Client: The target is the sensor of an ECF-type sigma factor from Bacteroidota.

Target sequence: MKKVFGTIFFLMAMVAIAGSQERKVQSPEVVQRMKAEKISFISARLDLTTDEAQVFWPVYNEFERKKLELEKKRMELELKTNRKTELPGDEELKKINDEYIATFTEEARLMQDYNKQFLKVLSIQKTVKLYEFERKFRLHMLQEFRHREQSKSDRPAVRKGTDAP

Starting binder: MTEKEKDLLQALKDVYEDLKEAYANGGDKDEIAKVLDEIFEVIKEFNEYVASVNDEEFEEIFADKAFRILELLMLLYD

Predicted complex (target, then binder):
């Protein structure tokens, strides 16, 4: 019973994401906890020094914010062509499509710019591993969700509702 | 790619379409909460699948796509 507190924080984050109706109190805490977990996960695996971490994390967080804004922009452009109302005419549709394609060009430019900034702080080896560990962090969070769901399933909970004989 | 893996990726696409619908309707918090329920059900199916199948490439692709949807949901909550 000695290593429960870390799991409790993960469970609280996943519950808050899963549908808290009191978002304003829990959303800032959940976001901060997810950021702290990401910082801990990546910092430990990259063996970041204190000096590296102090410069790296503000740059990385800005990079991630900018990428997310591009994804939101793509979603907004898709809605202009995906709604059940009348489709735009060919000229406006061309403009929307050009903007959509441009978001990918901008994302590539963003990645190049921030890769240069990362290399000013991190070795090339740490920078390459950063991209690997980013992919692994997302899987790590889903695996923590699985552990939470397995704990629920292990409890003896009888659900009535089957009509099959 | 297996048929089940295609189904799981399609389920993520369906969640993303529902997210776009919720956003187009003004980002109502109740609608966003329903989309959160949807993606957690898909993640649950994914976790059940990967408990018995070892496909690292699929797992990373799914996790990347699923978590990007979660990040958009968190952005729209705020």

Consultant: All structures and binding effects here are computational predictions, with no experimental measurements behind them.

Client: What does M74F+L75Y do? On binder helix 3, M74 touches target V31, and L75 meets target L68 and K72.

Consultant: The mutant is predicted to bind more tightly and becomes the incumbent. The binder shifts, placing F74 against target M34 and Y75 against target L68 and E69. Larger aromatic side chains may cover this surface better, though neither mutation can be credited alone.

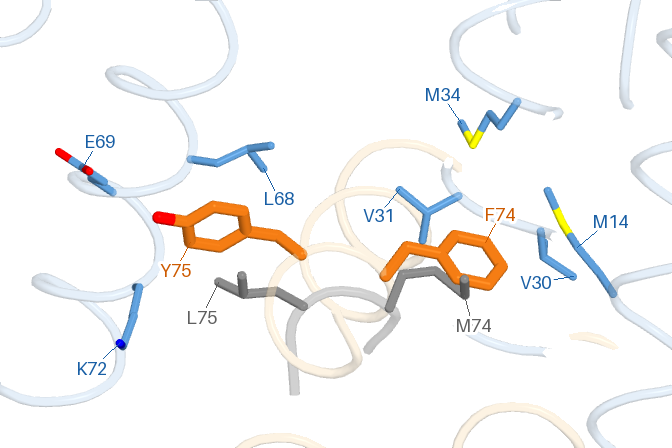
M74F+L75Y near target V31, M34, L68 and E69, with old side chains gray, new ones orange and target residues blue. The close-ups each come from a single predicted structure, whose polar contacts are dashed; the description keeps to bonds found in a majority of the models.

Client: What about F74N, replacing the ring against target M34?

Consultant: The predicted effect is strongly negative, and no reliable binding arrangement emerges. A small polar amide probably cannot replace the ring's hydrophobic packing.

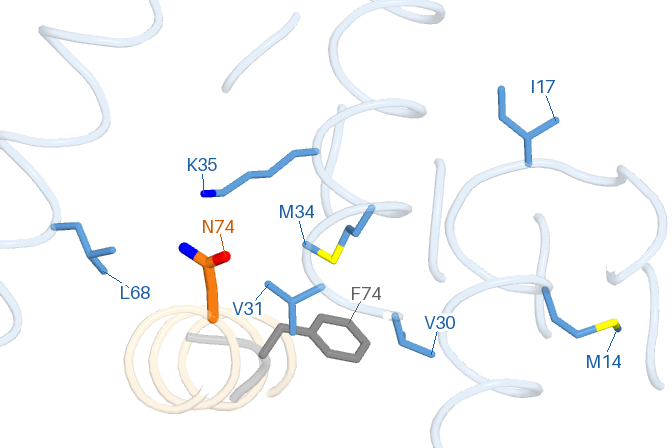
F74N near target V30, V31 and M34.

Client: And Y23R+F74V? Y23, on helix 1, contacts target K72 and M75 and hydrogen-bonds to target E76; F74 rests on target M34.

Consultant: This is predicted to be very damaging, leaving the binder's placement uncertain. Two aromatic contacts change at once, so either could be responsible.

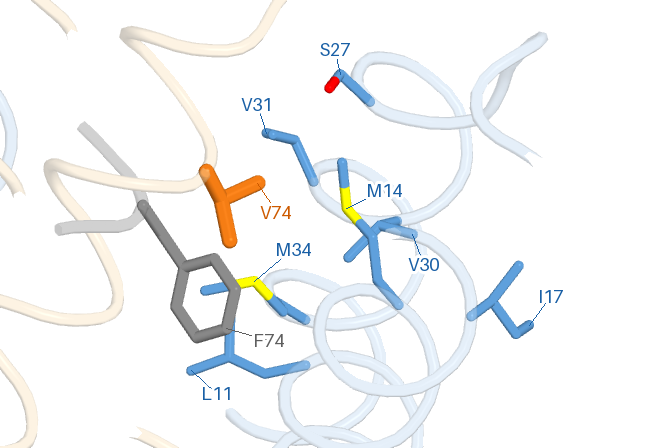
F74V near target V30, V31 and M34.

Client: How does K20Y+E71F fare? Binder K20 lies along target M75 and L79 and pairs with target E78. Binder E71 forms salt bridges with target K38 and R138, but sits near target E64.

Consultant: It is predicted to be highly deleterious, with no dependable complex. Neutral rings cannot form those salt bridges, which may explain the loss.

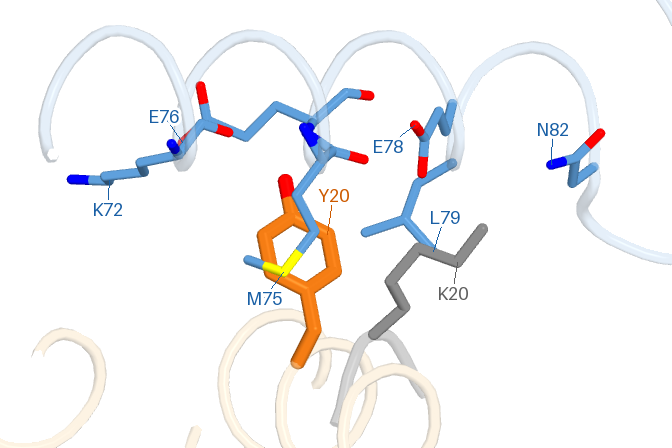
K20Y, overlaid on the earlier design's pose, near target M75, E78 and L79.

Client: What of D30Q+E71I? D30, on helix 2, grazes target R23, while binder E71 has those two salt bridges.

Consultant: Binding is predicted to be far weaker, and the model cannot place the binder confidently. Both mutants lacking binder E71 fare badly, suggesting its charge matters, but each carries a second change.

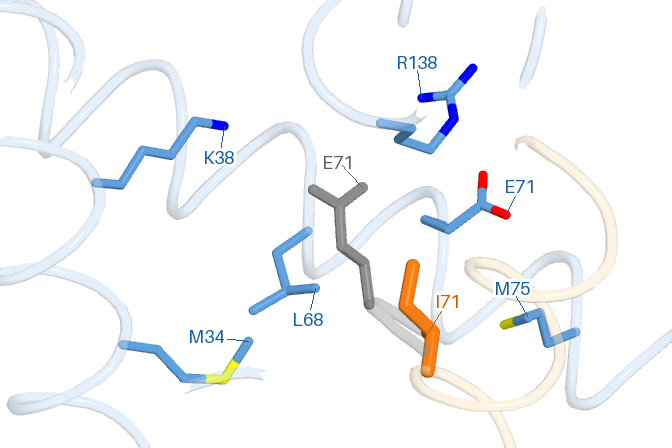
E71I near target K38, L68 and R138.

Client: What happens with F67Y? This helix 3 ring lies against target R138 and M141.

Consultant: The predicted effect is negative. Y67 keeps both contacts and adds target F137, but the binder moves and its E71 loses the bridge to target R138. The added hydroxyl may be awkward to accommodate in this arrangement.

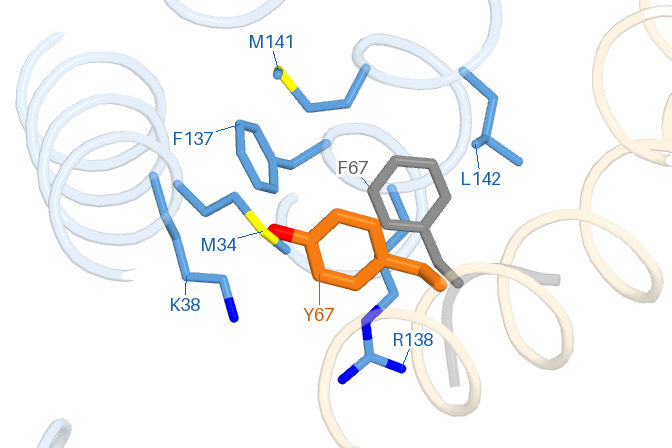
F67Y near target F137, R138 and M141.

Client: And D14S+D78L? D14, on helix 1, has no consistent target partner, and the terminal D78 only brushes target V31.

Consultant: The pair is predicted to be severely harmful, yielding no trustworthy pose. Such sparse contacts do not explain why.

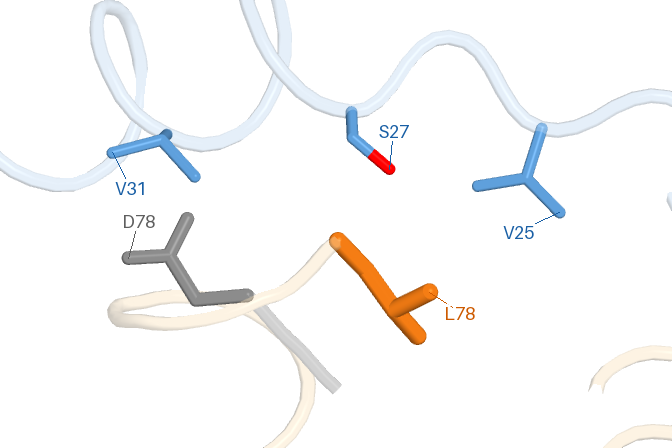
D78L near target V25, S27 and V31.

Client: How about F40N+L76F? F40, on helix 2, touches target M14, and L76, on helix 3, meets target K72 and M75.

Consultant: The predicted effect is sharply negative, with no clear docking position. Asparagine may weaken the hydrophobic packing, or phenylalanine may crowd the target helix.

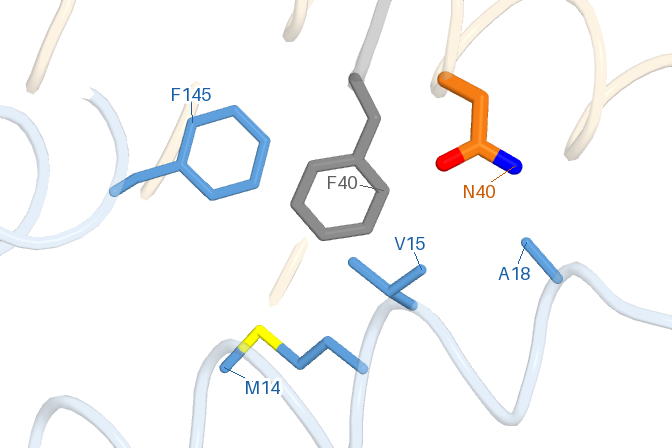
F40N, overlaid on the earlier design's pose, near target M14 and F145.

Client: What does F74L+L76Y give? F74 sits on target M34, and L76 on target K72 and M75.

Consultant: This mutant is predicted to bind much more weakly. In a shifted pose, L74 reaches target V31 and M34, but Y76 hardly meets its former partners. A ring may fit poorly at 76, although neither mutant placing one there isolates it.

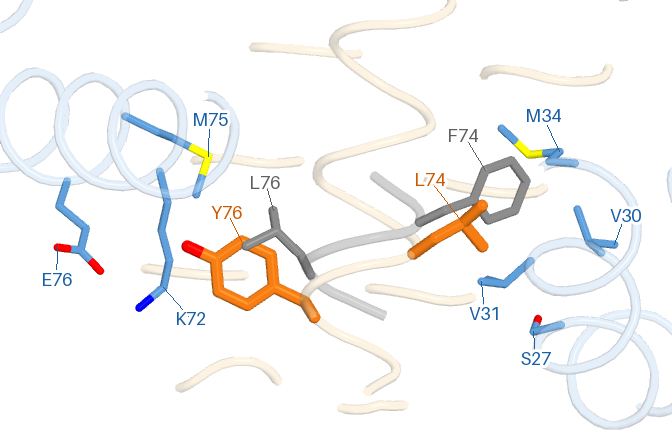
F74L+L76Y near target V31, M34, K72 and M75.

Client: And N47L+F74M? N47, on helix 2, lies against target R146, and F74 against target M34.

Consultant: It is predicted to be very damaging, and no convincing complex forms. The starting binder docks with methionine at 74, so losing the polar N47 may contribute, though the effects cannot be separated.

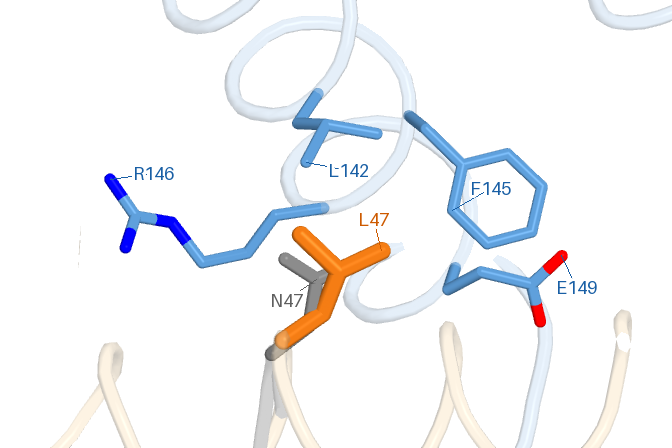
N47L, overlaid on the earlier design's pose, near target L142, F145 and R146.

Client: What about K20R+Y23L? K20 pairs with target E78, and Y23 hydrogen-bonds to target E76; both touch target M75.

Consultant: The combination is predicted to be strongly deleterious, with the pose unresolved. Arginine keeps the charge whereas leucine loses both ring and hydroxyl, so Y23L is the likelier cause, though that is only an inference.

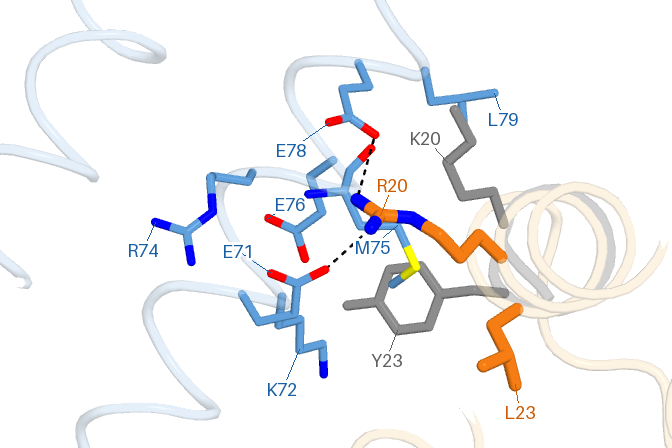
K20R+Y23L near target M75, E76, E78 and L79.

Client: How does E59Q do? E59, on helix 3, lightly touches target L139, Q143 and R146.

Consultant: It is predicted to be beneficial and joins the incumbent. Q59 only skims target L139, while F74 gains contact with target V31. A neutral amide may sit more comfortably beside leucine, but the contacts offer little explanation.

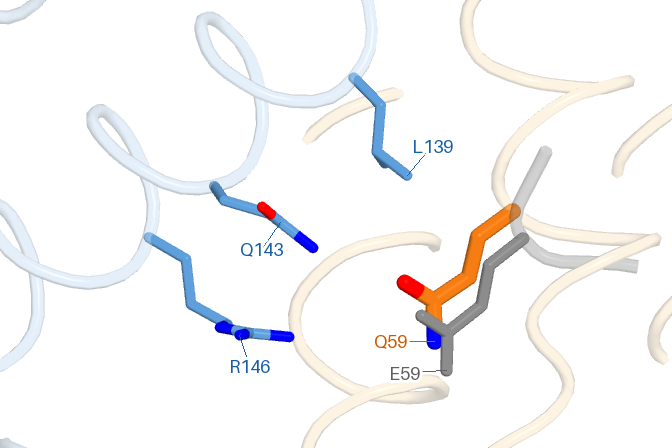
E59Q near target L139, Q143 and R146.

Client: And K44D, at a helix 2 position with no lasting target contact?

Consultant: It is predicted to be neutral, so the incumbent stays. D44 approaches the like-charged target E149, and binder E71 loses its bridge to target R138. New contacts from Y23 to target L79 and F40 to target F145 may compensate.

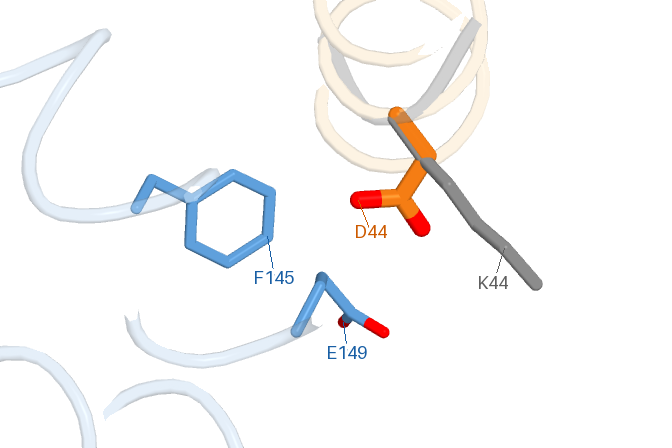
K44D near target F145 and E149.

Client: What of A51E+F67Y? A51, on helix 2, just reaches target Q150, while F67 lies on target R138, M141 and L142.

Consultant: Together they are predicted to be advantageous, giving a new incumbent. E51 hydrogen-bonds to target Q150, and Y67 contacts target M34, F137, R138 and M141. As the binder shifts, F40 meets target F145, F46 meets target L139, and N47 bonds to the backbone of target L142, although binder E71 loses target R138. F67Y alone is unfavorable before E59Q is present, so its value probably depends on context, or A51E outweighs its cost.

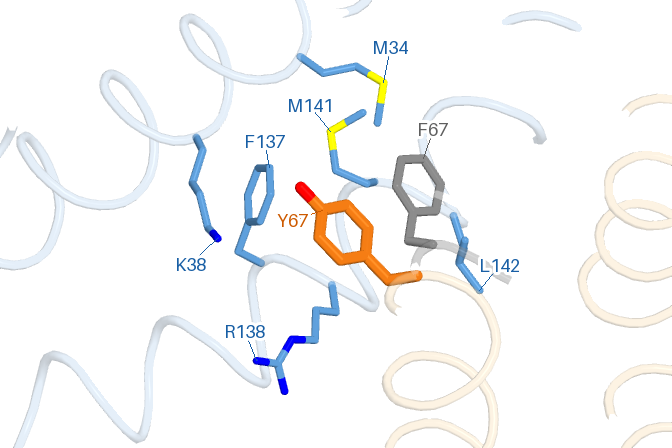
F67Y near target M34, F137, R138 and M141.

Client: What does L36A change? This helix 2 leucine makes no regular contact with the target.

Consultant: It is predicted to be tolerated, without displacing the incumbent. A36 also stays clear of the target, which probably explains the lack of effect.

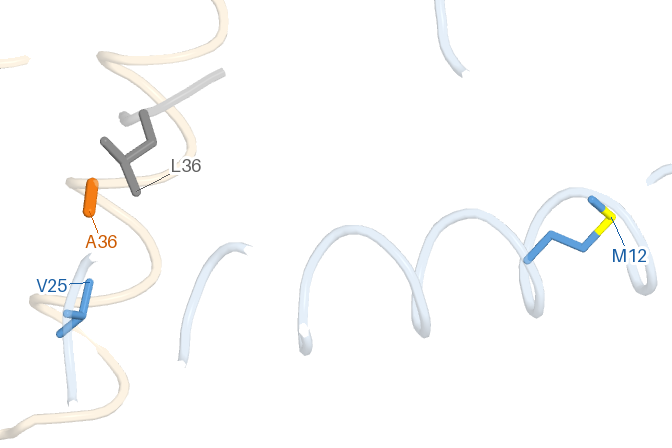
L36A with target M12 and V25.

Client: And Y75R+D78E? Y75 touches target L68 and hydrogen-bonds to target E69; D78 skirts target S27, P28 and V31.

Consultant: Weaker binding is predicted. R75 retains only target L68, E78 on the binder grazes target V31, and the shifted binder loses the bridge from its E71 to target K38. Arginine could in principle pair with target E69, but its geometry here seems less suitable than tyrosine's.

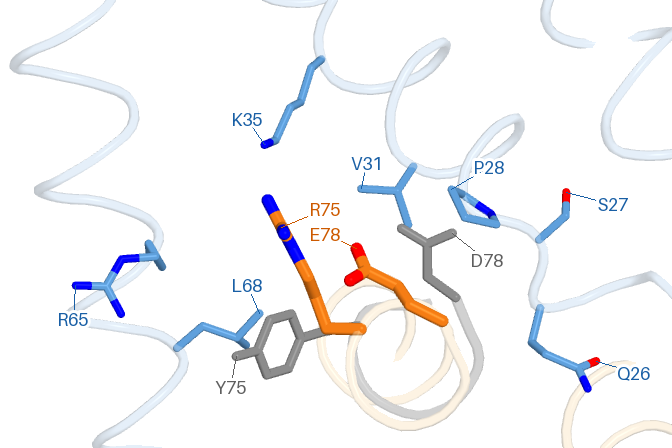
Y75R+D78E near target V31, R65 and L68.

Client: How about E17I+F74W? E17, on helix 1, brushes target N82, and F74 nestles against target V30, V31 and M34.

Consultant: These mutations are predicted to be harmful. I17 has no stable partner, and W74 keeps only target V31. The larger ring may not fit the patch, though E17I could contribute.

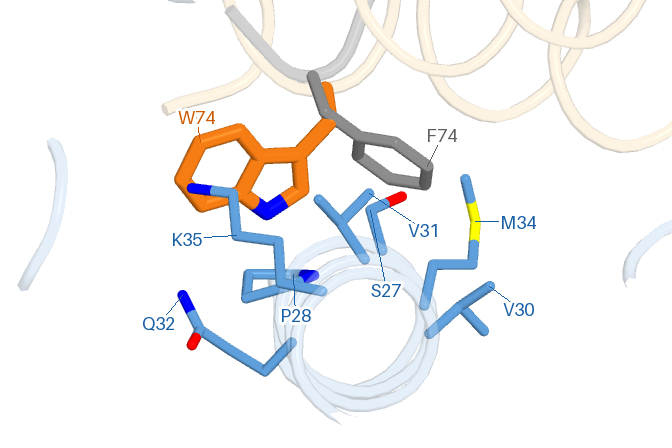
F74W near target V30, V31 and M34.

Client: What about Y16Q+A63R? Y16, on helix 1, hydrogen-bonds to target E78, while A63, on helix 3, sits against target R138, L139 and L142.

Consultant: The predicted effect is heavily negative. Q16 loses steady contact, and R63 lies near the positive target R146. The binder moves, pulling F46 off target L139 and L142. Crowding, charge repulsion and the lost hydrogen bond are all plausible causes.

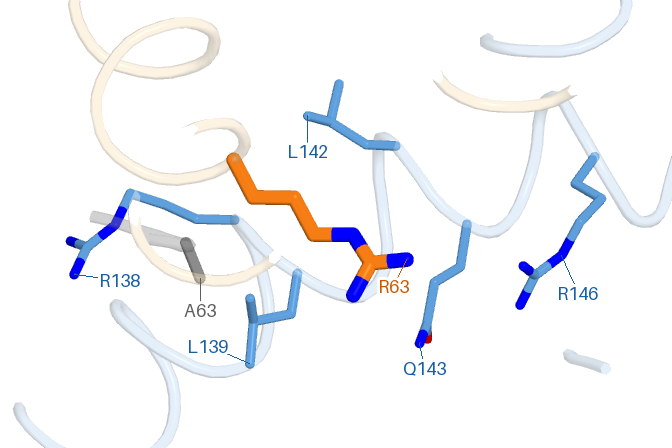
A63R near target R138, L139, L142 and R146.

Client: Which design comes out best overall?

Consultant: The one carrying A51E+E59Q+F67Y+M74F+L75Y. It is predicted to bind far more tightly than the start, with a confidently modelled interface.

Its sequence: MTEKEKDLLQALKDVYEDLKEAYANGGDKDEIAKVLDEIFEVIKEFNEYVESVNDEEFQEIFADKAYRILELLFYLYD

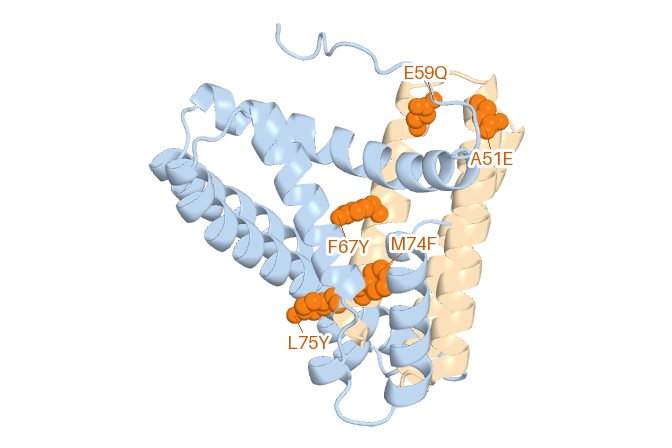
The whole final complex, with the target pale blue, the binder pale orange and side chains that differ from the start as orange spheres.

Client: So what does this target want from a binder?

Consultant: The predictions favor hydrophobic packing edged by matched polar groups, though many positions are judged only through paired mutations. On binder helix 3, they favor phenylalanine at 74 against target V30, V31 and M34, tyrosine at 75 for target L68 and E69, and leucine at 76. Acidic side chains at 64 and 71 complement target R138 and K38. Position 63 appears best kept small, 59 prefers glutamine to glutamate, and tyrosine suits 67 in the company of E51 and Q59.

On helix 1, Y16, K20 and Y23 supply packing and polar partners around target M75, E76 and E78. On helix 2, F40, I43 and F46 cover target L139, L142 and F145, with hydrogen bonds from N47 and E51 alongside. Binder positions 36 and 44 seem more forgiving.

The predictions argue most directly against a small polar residue at 74. More tentatively, they discourage rings at 76, a bulky positive residue at 63, and removing either the charge at 71 or the tyrosines at 16, 23 and 75.